The starting design is an antibody Fv directed at primosomal replication protein N from Gammaproteobacteria.

Target: MARNQVLIEGRVSRAAQLRQSPAGIPIARFVLDHYSEQTQAGMRRQSRLRIAVIAAGTGLAEQAGRLERDDGVRVSGFLSRADSRSGDQRLVIHAEHIEYTGLEGSGD

Starting design: VH: QVQLQQSGPRLVRPSQTLSLTCAISGDSITKGNRDSNWIRQSPSRGLEWLGYTRSGIFPKNDYAVSVKSRITVNPDTSRNQFTLQLNSVTPEDTALYYCARTRGFIPFKYWGQGTLVTVSS VL: QSALTQPASVSGSPGQSITISCTGTSSDIGGNNFVSWYQQHPDKAPKVLLYYVNKRPSGVSSRFSGSKSGNTASLTISGLQAEDQADYHCSSETSSGIIVFGGGTKLTVL

Computed backbone of the complex, before any changes:
Amino acid sequence: MARNQVLIEGRVSRAAQLRQSPAGIPIARFVLDHYSEQTQAGMRRQSRLRIAVIAAGTGLAEQAGRLERDDGVRVSGFLSRADSRSGDQRLVIHAEHIEYTGLEGSGD
Amino acid sequence: QVQLQQSGPRLVRPSQTLSLTCAISGDSITKGNRDSNWIRQSPSRGLEWLGYTRSGIFPKNDYAVSVKSRITVNPDTSRNQFTLQLNSVTPEDTALYYCARTRGFIPFKYWGQGTLVTVSS
Amino acid sequence: QSALTQPASVSGSPGQSITISCTGTSSDIGGNNFVSWYQQHPDKAPKVLLYYVNKRPSGVSSRFSGSKSGNTASLTISGLQAEDQADYHCSSETSSGIIVFGGGTKLTVL
């Protein structure tokens, strides 16, 4: 069976939008901004992306619903297209776990 | 800029219903990521969470076991406020009552000014 | 109906560090990171100091820090100042979503 796992850290660029699926399952969608420096072939590379994160189910969607703009998060899950029927090529992360890593700002 | 302003009577007779109101300014009661809570404080029990109401697409109410049979917390969207009703009060319900609202992962970011309610004959 | 256990009082001198403990169970403090701390001066509403164990809201001094080990959460105040004299309350969410508070700790600055 092919593997599809991603782990990424970033900041929330827009607070979660909440909805229900047709089956009544809670769903939260937020947008994660990522920036890091990586090494590829011995060369330093900037990695910068914005990706939607889908959290489904009572526990995970509620957790994601607490996220505010600029909150730090670590998300694990799998990648998929946003909508395979529409021809939309944009990727989303279907979250399996979301960890809150903090709100960046002055503490004083 | 978010402010919570409490109002309600300060004296309630035993067996009656205690009713308090919390008016919100600078934020909306209808935000789904905001829980609207009531908390009370007494010398013998300290701070005690009573319950909340959550508006929006996933509405939810939840209450502390100790008061669950007697409490109701309701939103009033037309007045941008929420209320506490606590039925069948006894002198043990004498306390300083606060309303409080969530912000993100902060359960009680915004607090009202407090209302000291005395239950006695 | 679980209560979190805090010491009734703690004291310290200006400039010292003090730690206030908050002990619960595996179904509250031990089971998740929804732990928060509130400072309350006399005749005033509580004010959040820390949330999610160790996160500071904007405007809260870096002198306040938090940690958790097992079923015990800790608030540490470094560089103690006269205005730190207040009551301190911990709070946690249980696995069932019920919110509980500790009994409160009176901090005296000598």

Nothing here is measured in a lab; both structures and outcomes are computer predictions. Binder residues carry H: for the heavy chain or L: for the light chain, target residues have no prefix, and numbering is sequential along each chain.

The heavy chain gathers H:N33, H:R34, H:R103 and H:G104 around E68, in a target loop. H:F105, in CDR-H3, lies against R66, L67 and Y100, and L:Y51 and L:Y52 also meet Y100. Salt bridges join H:R54 to E62 and L:E93 to R66 on a helical stretch, while H:I57 and H:F58 rest on the strands around R19. This design is the first running best.

## Trial 1

Problem: H:N33, in CDR-H1, hydrogen-bonds to E68, and L:R56, in CDR-L2, grazes G107. Tighter or looser binding after H:N33K+L:R56T?

Solution: Much looser, by prediction, with no reliable placement of the binder. A long, positive lysine may sit badly near H:R34 and the target's R66, though either mutation could be responsible. Neither is kept.

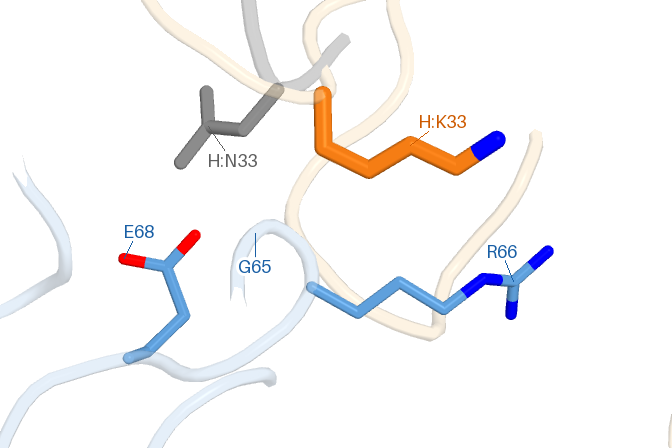
H:N33K beside G65, R66 and E68, with the old side chain gray, the new one orange and target residues blue. Dashes in these pictures mark polar contacts in a single prediction; a bond that most other predictions lack is treated as absent in the text.

## Trial 2

Problem: H:R54, in CDR-H2, pairs with E62, and L:Y52, in CDR-L2, leans on Y100. Is H:R54S+L:Y52M worth making?

Solution: Probably not; binding is predicted to fall sharply, and the pose becomes uncertain. Serine cannot replace the salt bridge, and methionine offers Y100 no ring, so either loss may matter. The starting design stays.

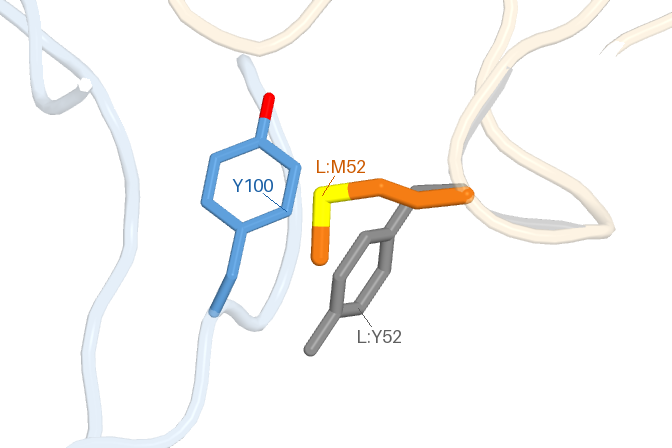
L:Y52M near Y100, overlaid on the earlier pose.

## Trial 3

Problem: H:F105 contacts R66, L67 and Y100, while the framework residue L:Y51 touches and hydrogen-bonds to Y100. Could H:F105E+L:Y51L boost affinity?

Solution: No, predicted binding drops steeply and the pair is discarded. No dependable complex emerges, but putting a carboxylate against the largely nonpolar L67 and Y100 is a plausible cause.

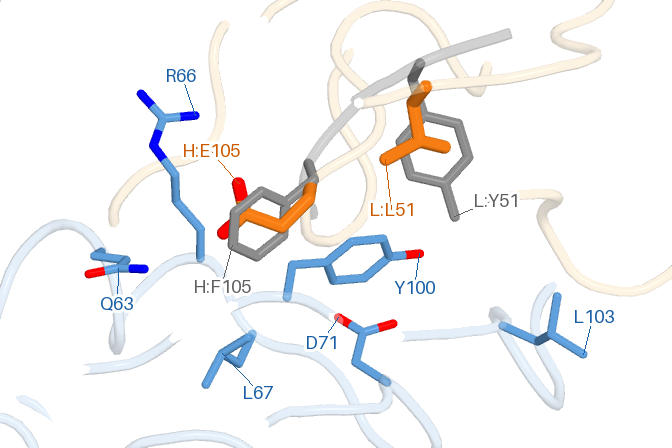
H:F105E+L:Y51L among Q63, R66, L67, D71, Y100 and L103.

## Trial 4

Problem: L:Y52 rests on Y100, and L:E93, in CDR-L3, forms a salt bridge with R66. Does L:Y52S+L:E93N favour binding or disfavour it?

Solution: It strongly disfavours predicted binding, leaving the binder's position unclear. Losing a ring and a complementary charge together probably weakens the light chain's hold. Both mutations are dropped.

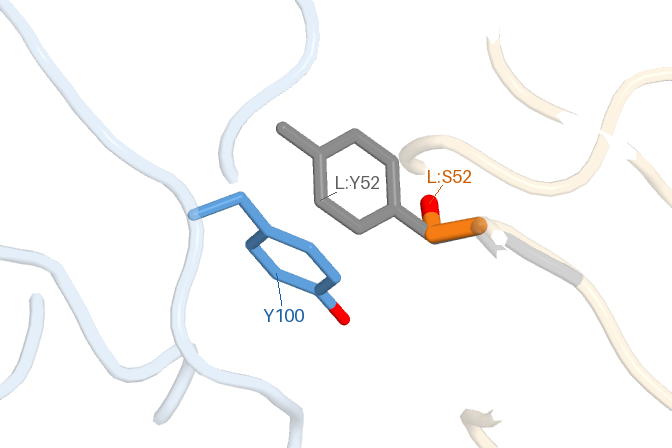
L:Y52S beside Y100, superimposed on the earlier pose.

## Trial 5

Problem: H:N33 reaches E68 by a hydrogen bond, and its neighbour H:R34 by a salt bridge. Tighter or looser binding after H:N33S+H:R34K?

Solution: Looser, the prediction says, so the running best stands. There is no trustworthy pose to inspect. Lysine keeps the charge but may fit E68 less well than arginine's flat head, although the two mutations cannot be separated here.

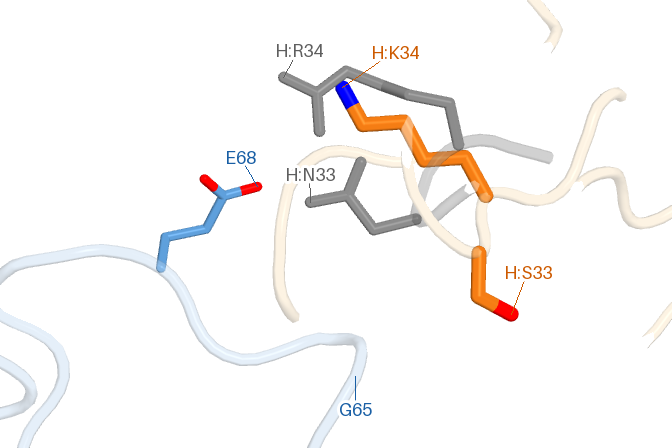
H:N33S+H:R34K next to G65 and E68.

## Trial 6

Problem: H:R34 pairs with the acidic E68, and L:E93 with the basic R66. Is H:R34G+L:E93Y worth a try?

Solution: Probably not; a large loss of binding is predicted, with no settled pose. Removing both charged partners is the likely cost, and glycine may also loosen CDR-H1. Neither carries forward.

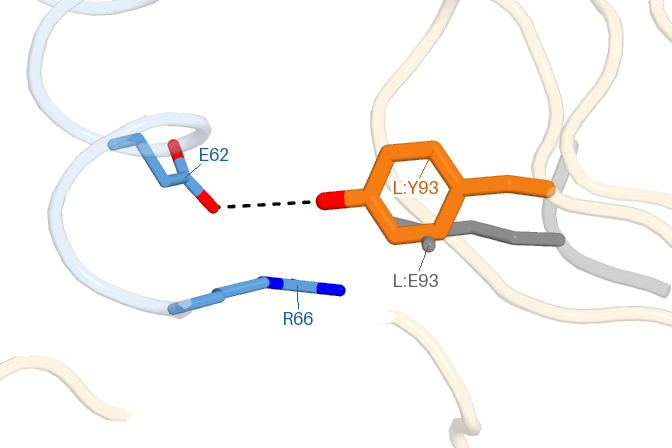
L:E93Y with E62 and R66.

## Trial 7

Problem: In CDR-H2, H:I57 touches R19, and H:F58 spreads over L18, R19, Q20 and P26. Could H:I57V+H:F58L strengthen binding?

Solution: Yes, a gain is predicted, and this becomes the running best. H:V57 touches L18 as well as R19, while H:L58 keeps L18, Q20 and P26. Smaller hydrophobic side chains may let the loop settle more comfortably on these strands, though the credit belongs to the pair.

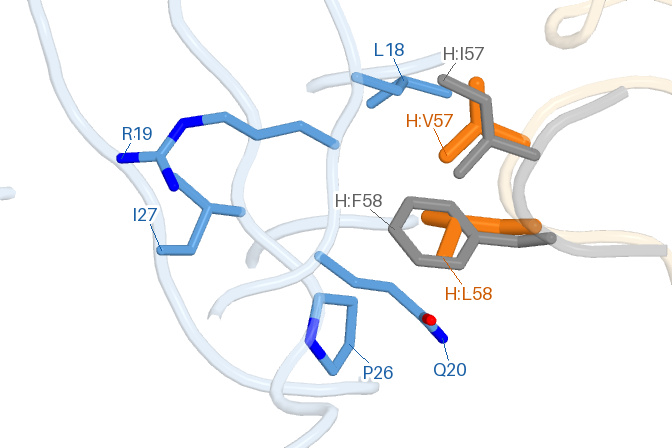
H:I57V+H:F58L against L18, R19, Q20, P26 and I27.

## Trial 8

Problem: H:R34 bridges to E68, and H:F105 now touches Q63 along with R66, L67 and Y100. Does H:R34H+H:F105Y favour binding or disfavour it?

Solution: Neither, it seems; predicted binding is about level, and the pair is not adopted. H:H34 lies against E68 and hydrogen-bonds to it, H:Y105 bonds to the Q63 backbone, and H:N33 picks up L18 and G65. The new contacts may offset the lost salt bridge.

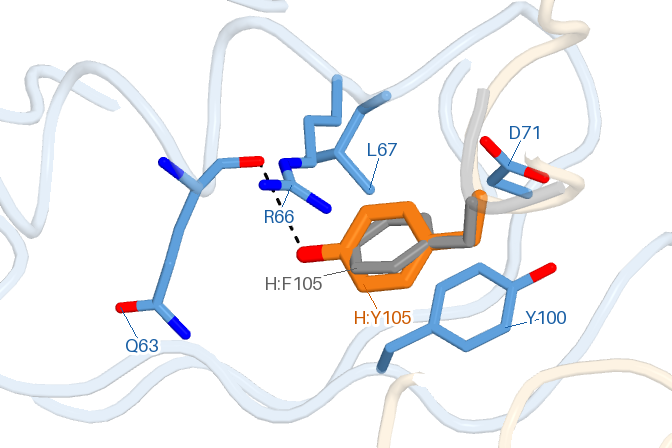
H:F105Y amid Q63, R66, L67, D71 and Y100.

## Trial 9

Problem: H:R54 pairs with E62 but sits near the like-charged R66, and H:F105 covers Q63, R66, L67 and Y100. Tighter or looser binding after H:R54V+H:F105L?

Solution: Far looser in the prediction, with no convincing arrangement of the complex. Any relief from charge repulsion is apparently outweighed by losing the salt bridge, the aromatic ring or both. The running best holds.

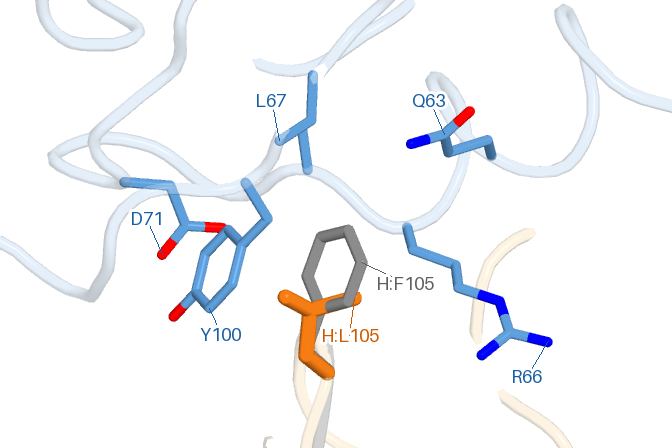
H:F105L placed on the earlier pose, with Q63, R66, L67, D71 and Y100.

## Trial 10

Problem: H:R34 has its salt bridge to E68, and H:V57 sits on L18 and R19. Is H:R34Q+H:V57I worthwhile?

Solution: Probably not; binding is predicted to fall, and the pair is set aside. The binder shifts, with H:Q34 hydrogen-bonding to E68 and H:I57 still on L18 and R19. The neutral amide may hold E68 less firmly, or the bulkier isoleucine may nudge CDR-H2.

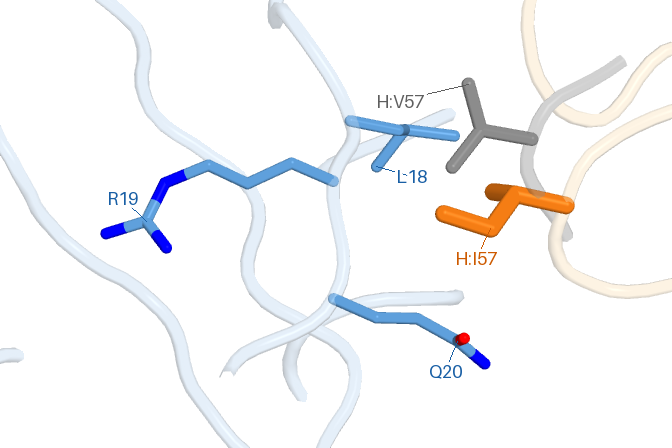
H:V57I beside L18, R19 and Q20.

## Trial 11

Problem: In CDR-H3, H:G104 hydrogen-bonds to E68 through its backbone, and H:F105 meets Q63, R66, L67 and Y100. Could H:G104Q+H:F105W raise affinity?

Solution: No, it is expected to reduce binding and is not kept. H:Q104 touches E68 and bonds to D71, while H:W105 retains the old contacts and bonds to the Q63 backbone. Elsewhere, H:D35 pairs with R66 and L:F34 meets Q63. These gains do not explain the decline; perhaps the lost backbone bond matters more.

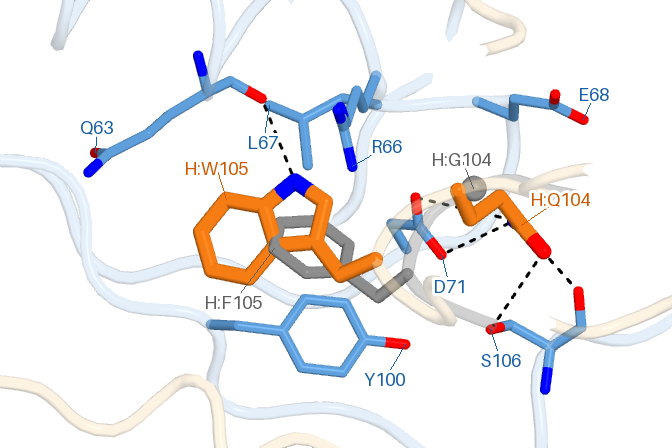
H:G104Q+H:F105W with Q63, R66, L67, E68, D71 and Y100.

## Trial 12

Problem: H:R34 supplies a positive charge to E68, and H:F105 a ring to Q63, R66, L67 and Y100. Does H:R34S+H:F105I help binding or hinder it?

Solution: It hinders predicted binding, so the running best remains. H:S34 has no lasting contact, H:I105 reaches only R66 and Y100, and the binder moves, with H:K31 now pairing with E68. That substitute bridge seems unable to make up for the shorter side chains.

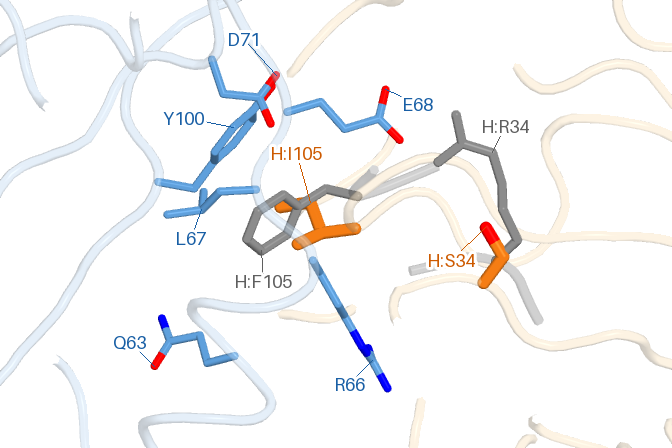
H:R34S+H:F105I near Q63, R66, L67, E68, D71 and Y100.

## Trial 13

Problem: H:F105 lies against Q63, R66, L67 and Y100, while L:F34, in CDR-L1, only brushes R66. Tighter or looser binding after H:F105Y+L:F34L?

Solution: Tighter, as modelled, and both mutations join the running best. H:Y105 keeps R66, L67 and Y100 and hydrogen-bonds to the Q63 backbone, while L:L34 settles against R66. Tyrosine plausibly adds a polar anchor without giving up the ring, but the leucine may contribute too.

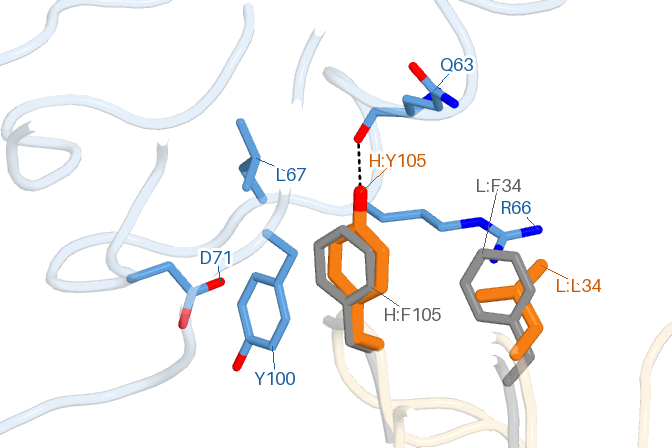
H:F105Y+L:F34L among Q63, R66, L67, D71 and Y100.

## Trial 14

Problem: The H:G104 backbone bonds to E68, and L:Y51 both touches and hydrogen-bonds to Y100. Is H:G104D+L:Y51M worth making?

Solution: Probably not; predicted binding falls steeply, and the pose cannot be trusted. Aspartate would bring a negative charge close to E68, and methionine lacks tyrosine's hydroxyl, so either could be at fault. Both are discarded.

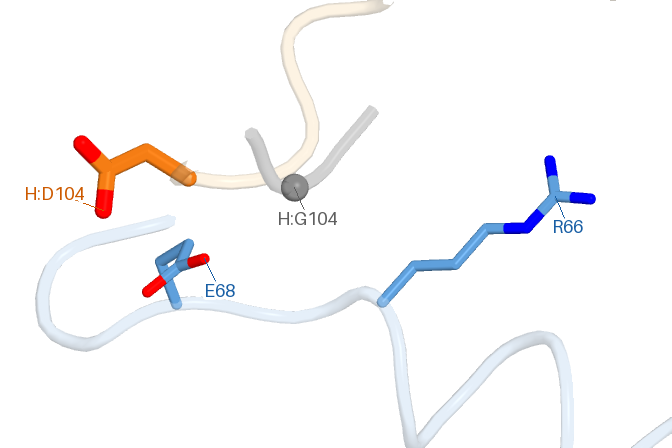
H:G104D by R66 and E68, overlaid on the earlier pose.

## Trial 15

Problem: H:G104 bonds to E68, while H:Y105 bonds to the Q63 backbone and rests on R66, L67 and Y100. Could H:G104L+H:Y105V boost binding?

Solution: No, a large reduction is predicted, without a credible pose. Leucine may crowd the loop where glycine fits, and valine is probably too short to span the ring's site. The running best is unchanged.

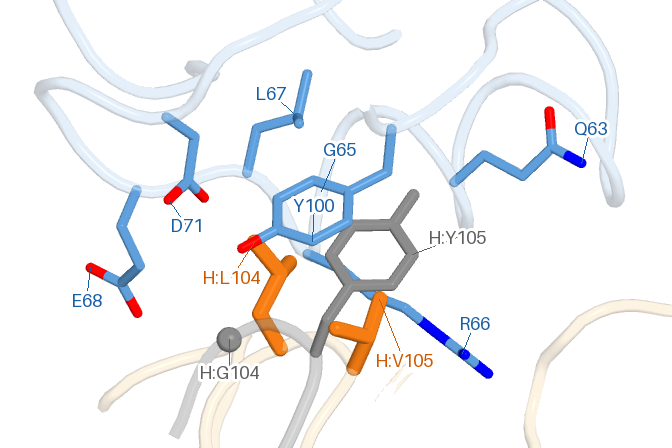
H:G104L+H:Y105V set on the earlier pose, near Q63, R66, L67, E68 and Y100.

## Trial 16

Problem: H:V57 now touches L18, and H:Y105 combines its Q63 backbone bond with contacts to R66, L67 and Y100. Does H:V57I+H:Y105F favour binding or disfavour it?

Solution: It disfavours computed binding, so valine and tyrosine stay. H:I57 touches L18 and R19, H:F105 keeps the ring contacts without the hydrogen bond, and H:R54 comes near the like-charged R66. This fits a useful role for the hydroxyl, although the isoleucine could also be responsible.

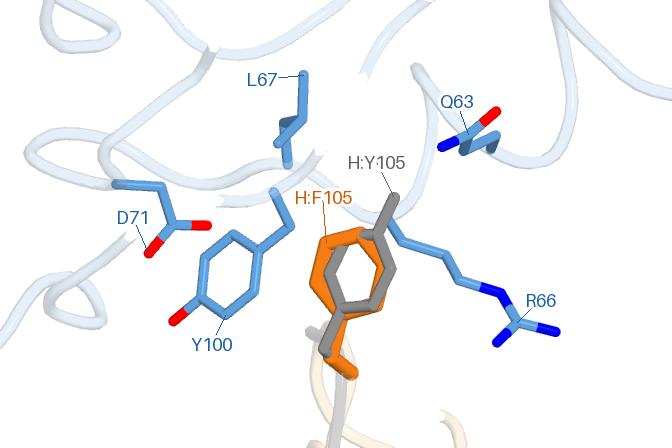
H:Y105F with Q63, R66, L67, D71 and Y100.

## Trial 17

Problem: H:N33 hydrogen-bonds to E68, and L:K55, in CDR-L2, lies on G102. Tighter or looser binding after H:N33L+L:K55S?

Solution: Neither, really, in the prediction, and the pair is not retained. H:L33 contacts L18, E62 and G65, while L:S55 skims Y100, G102 and L103. H:L58 trades L18 and Q20 for A61 and E62, L:E93 loses its bridge to R66, and H:R54 approaches R66. New packing may balance poorer charge pairing.

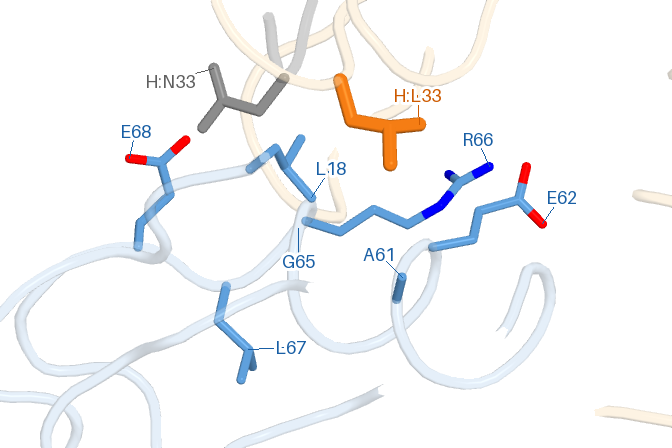
H:N33L surrounded by L18, A61, E62, G65, R66, L67 and E68.

## Trial 18

Problem: H:N33 hydrogen-bonds to E68, and L:Y51 offers Y100 both packing and a hydrogen bond. Is H:N33S+L:Y51N worth a try?

Solution: Probably, yes. A gain in binding is predicted, making this the running best. H:S33 bonds to E68 and nestles against R66 and E68, while L:N51 keeps a hydrogen bond to Y100. H:R34 adds packing with E68, and H:R103 gains a bond to the R69 backbone and a salt bridge with D71. The smaller polar residues may together let their neighbours approach more closely.

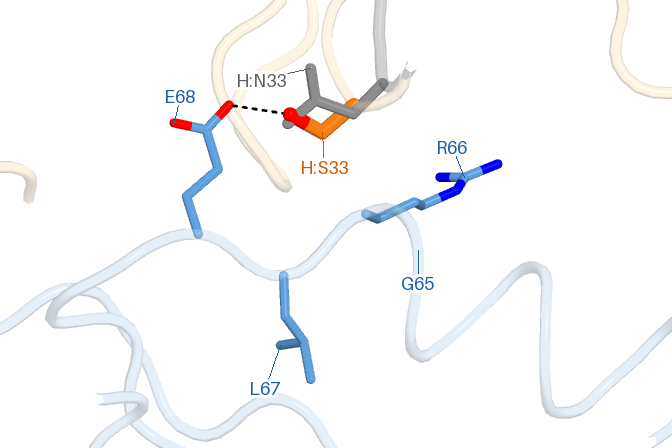
H:N33S beside G65, R66, L67 and E68.

## What this target wants

The overall best comes from trial 18 and carries H:N33S+H:I57V+H:F58L+H:F105Y+L:F34L+L:Y51N. It is predicted to bind far better than the starting design, with moderate confidence in the modelled interface.

Final design: VH: QVQLQQSGPRLVRPSQTLSLTCAISGDSITKGSRDSNWIRQSPSRGLEWLGYTRSGVLPKNDYAVSVKSRITVNPDTSRNQFTLQLNSVTPEDTALYYCARTRGYIPFKYWGQGTLVTVSS VL: QSALTQPASVSGSPGQSITISCTGTSSDIGGNNLVSWYQQHPDKAPKVLLNYVNKRPSGVSSRFSGSKSGNTASLTISGLQAEDQADYHCSSETSSGIIVFGGGTKLTVL

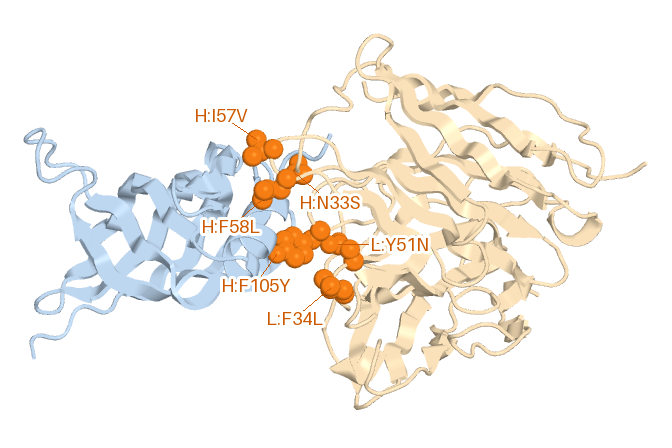
The whole final complex, with the target pale blue, the binder pale orange and side chains that differ from the start as orange spheres.

Every trial changes a pair of residues, so preferences at single positions are inferences. Around E68, the predictions favour a small polar H:S33, arginines at H:R34 and H:R103, and glycine at H:G104 with its backbone hydrogen bond. On the helical stretch they favour opposite charges, with H:R54 facing E62 and L:E93 facing R66.

The patch of R66, L67 and Y100 appears to want an aromatic ring, and H:Y105 supplies one while also reaching the Q63 backbone. Y100 is further served by the ring of L:Y52 and a hydrogen bond from L:N51. Modest hydrophobic side chains, H:V57 and H:L58, suit the strand at L18 and Q20. Toward the target's C terminus, L:K55 lies on T101 and G102, and the untested H:K109 and H:Y110 meet D108.

The predictions argue against stripping out salt bridges, replacing H:Y105 or L:Y52 with non-aromatic residues, and adding bulk or negative charge at H:G104. They favour modest, often smaller substitutions that keep a position's hydrogen bonding or hydrophobic character, and extra contacts alone do not ensure a predicted gain.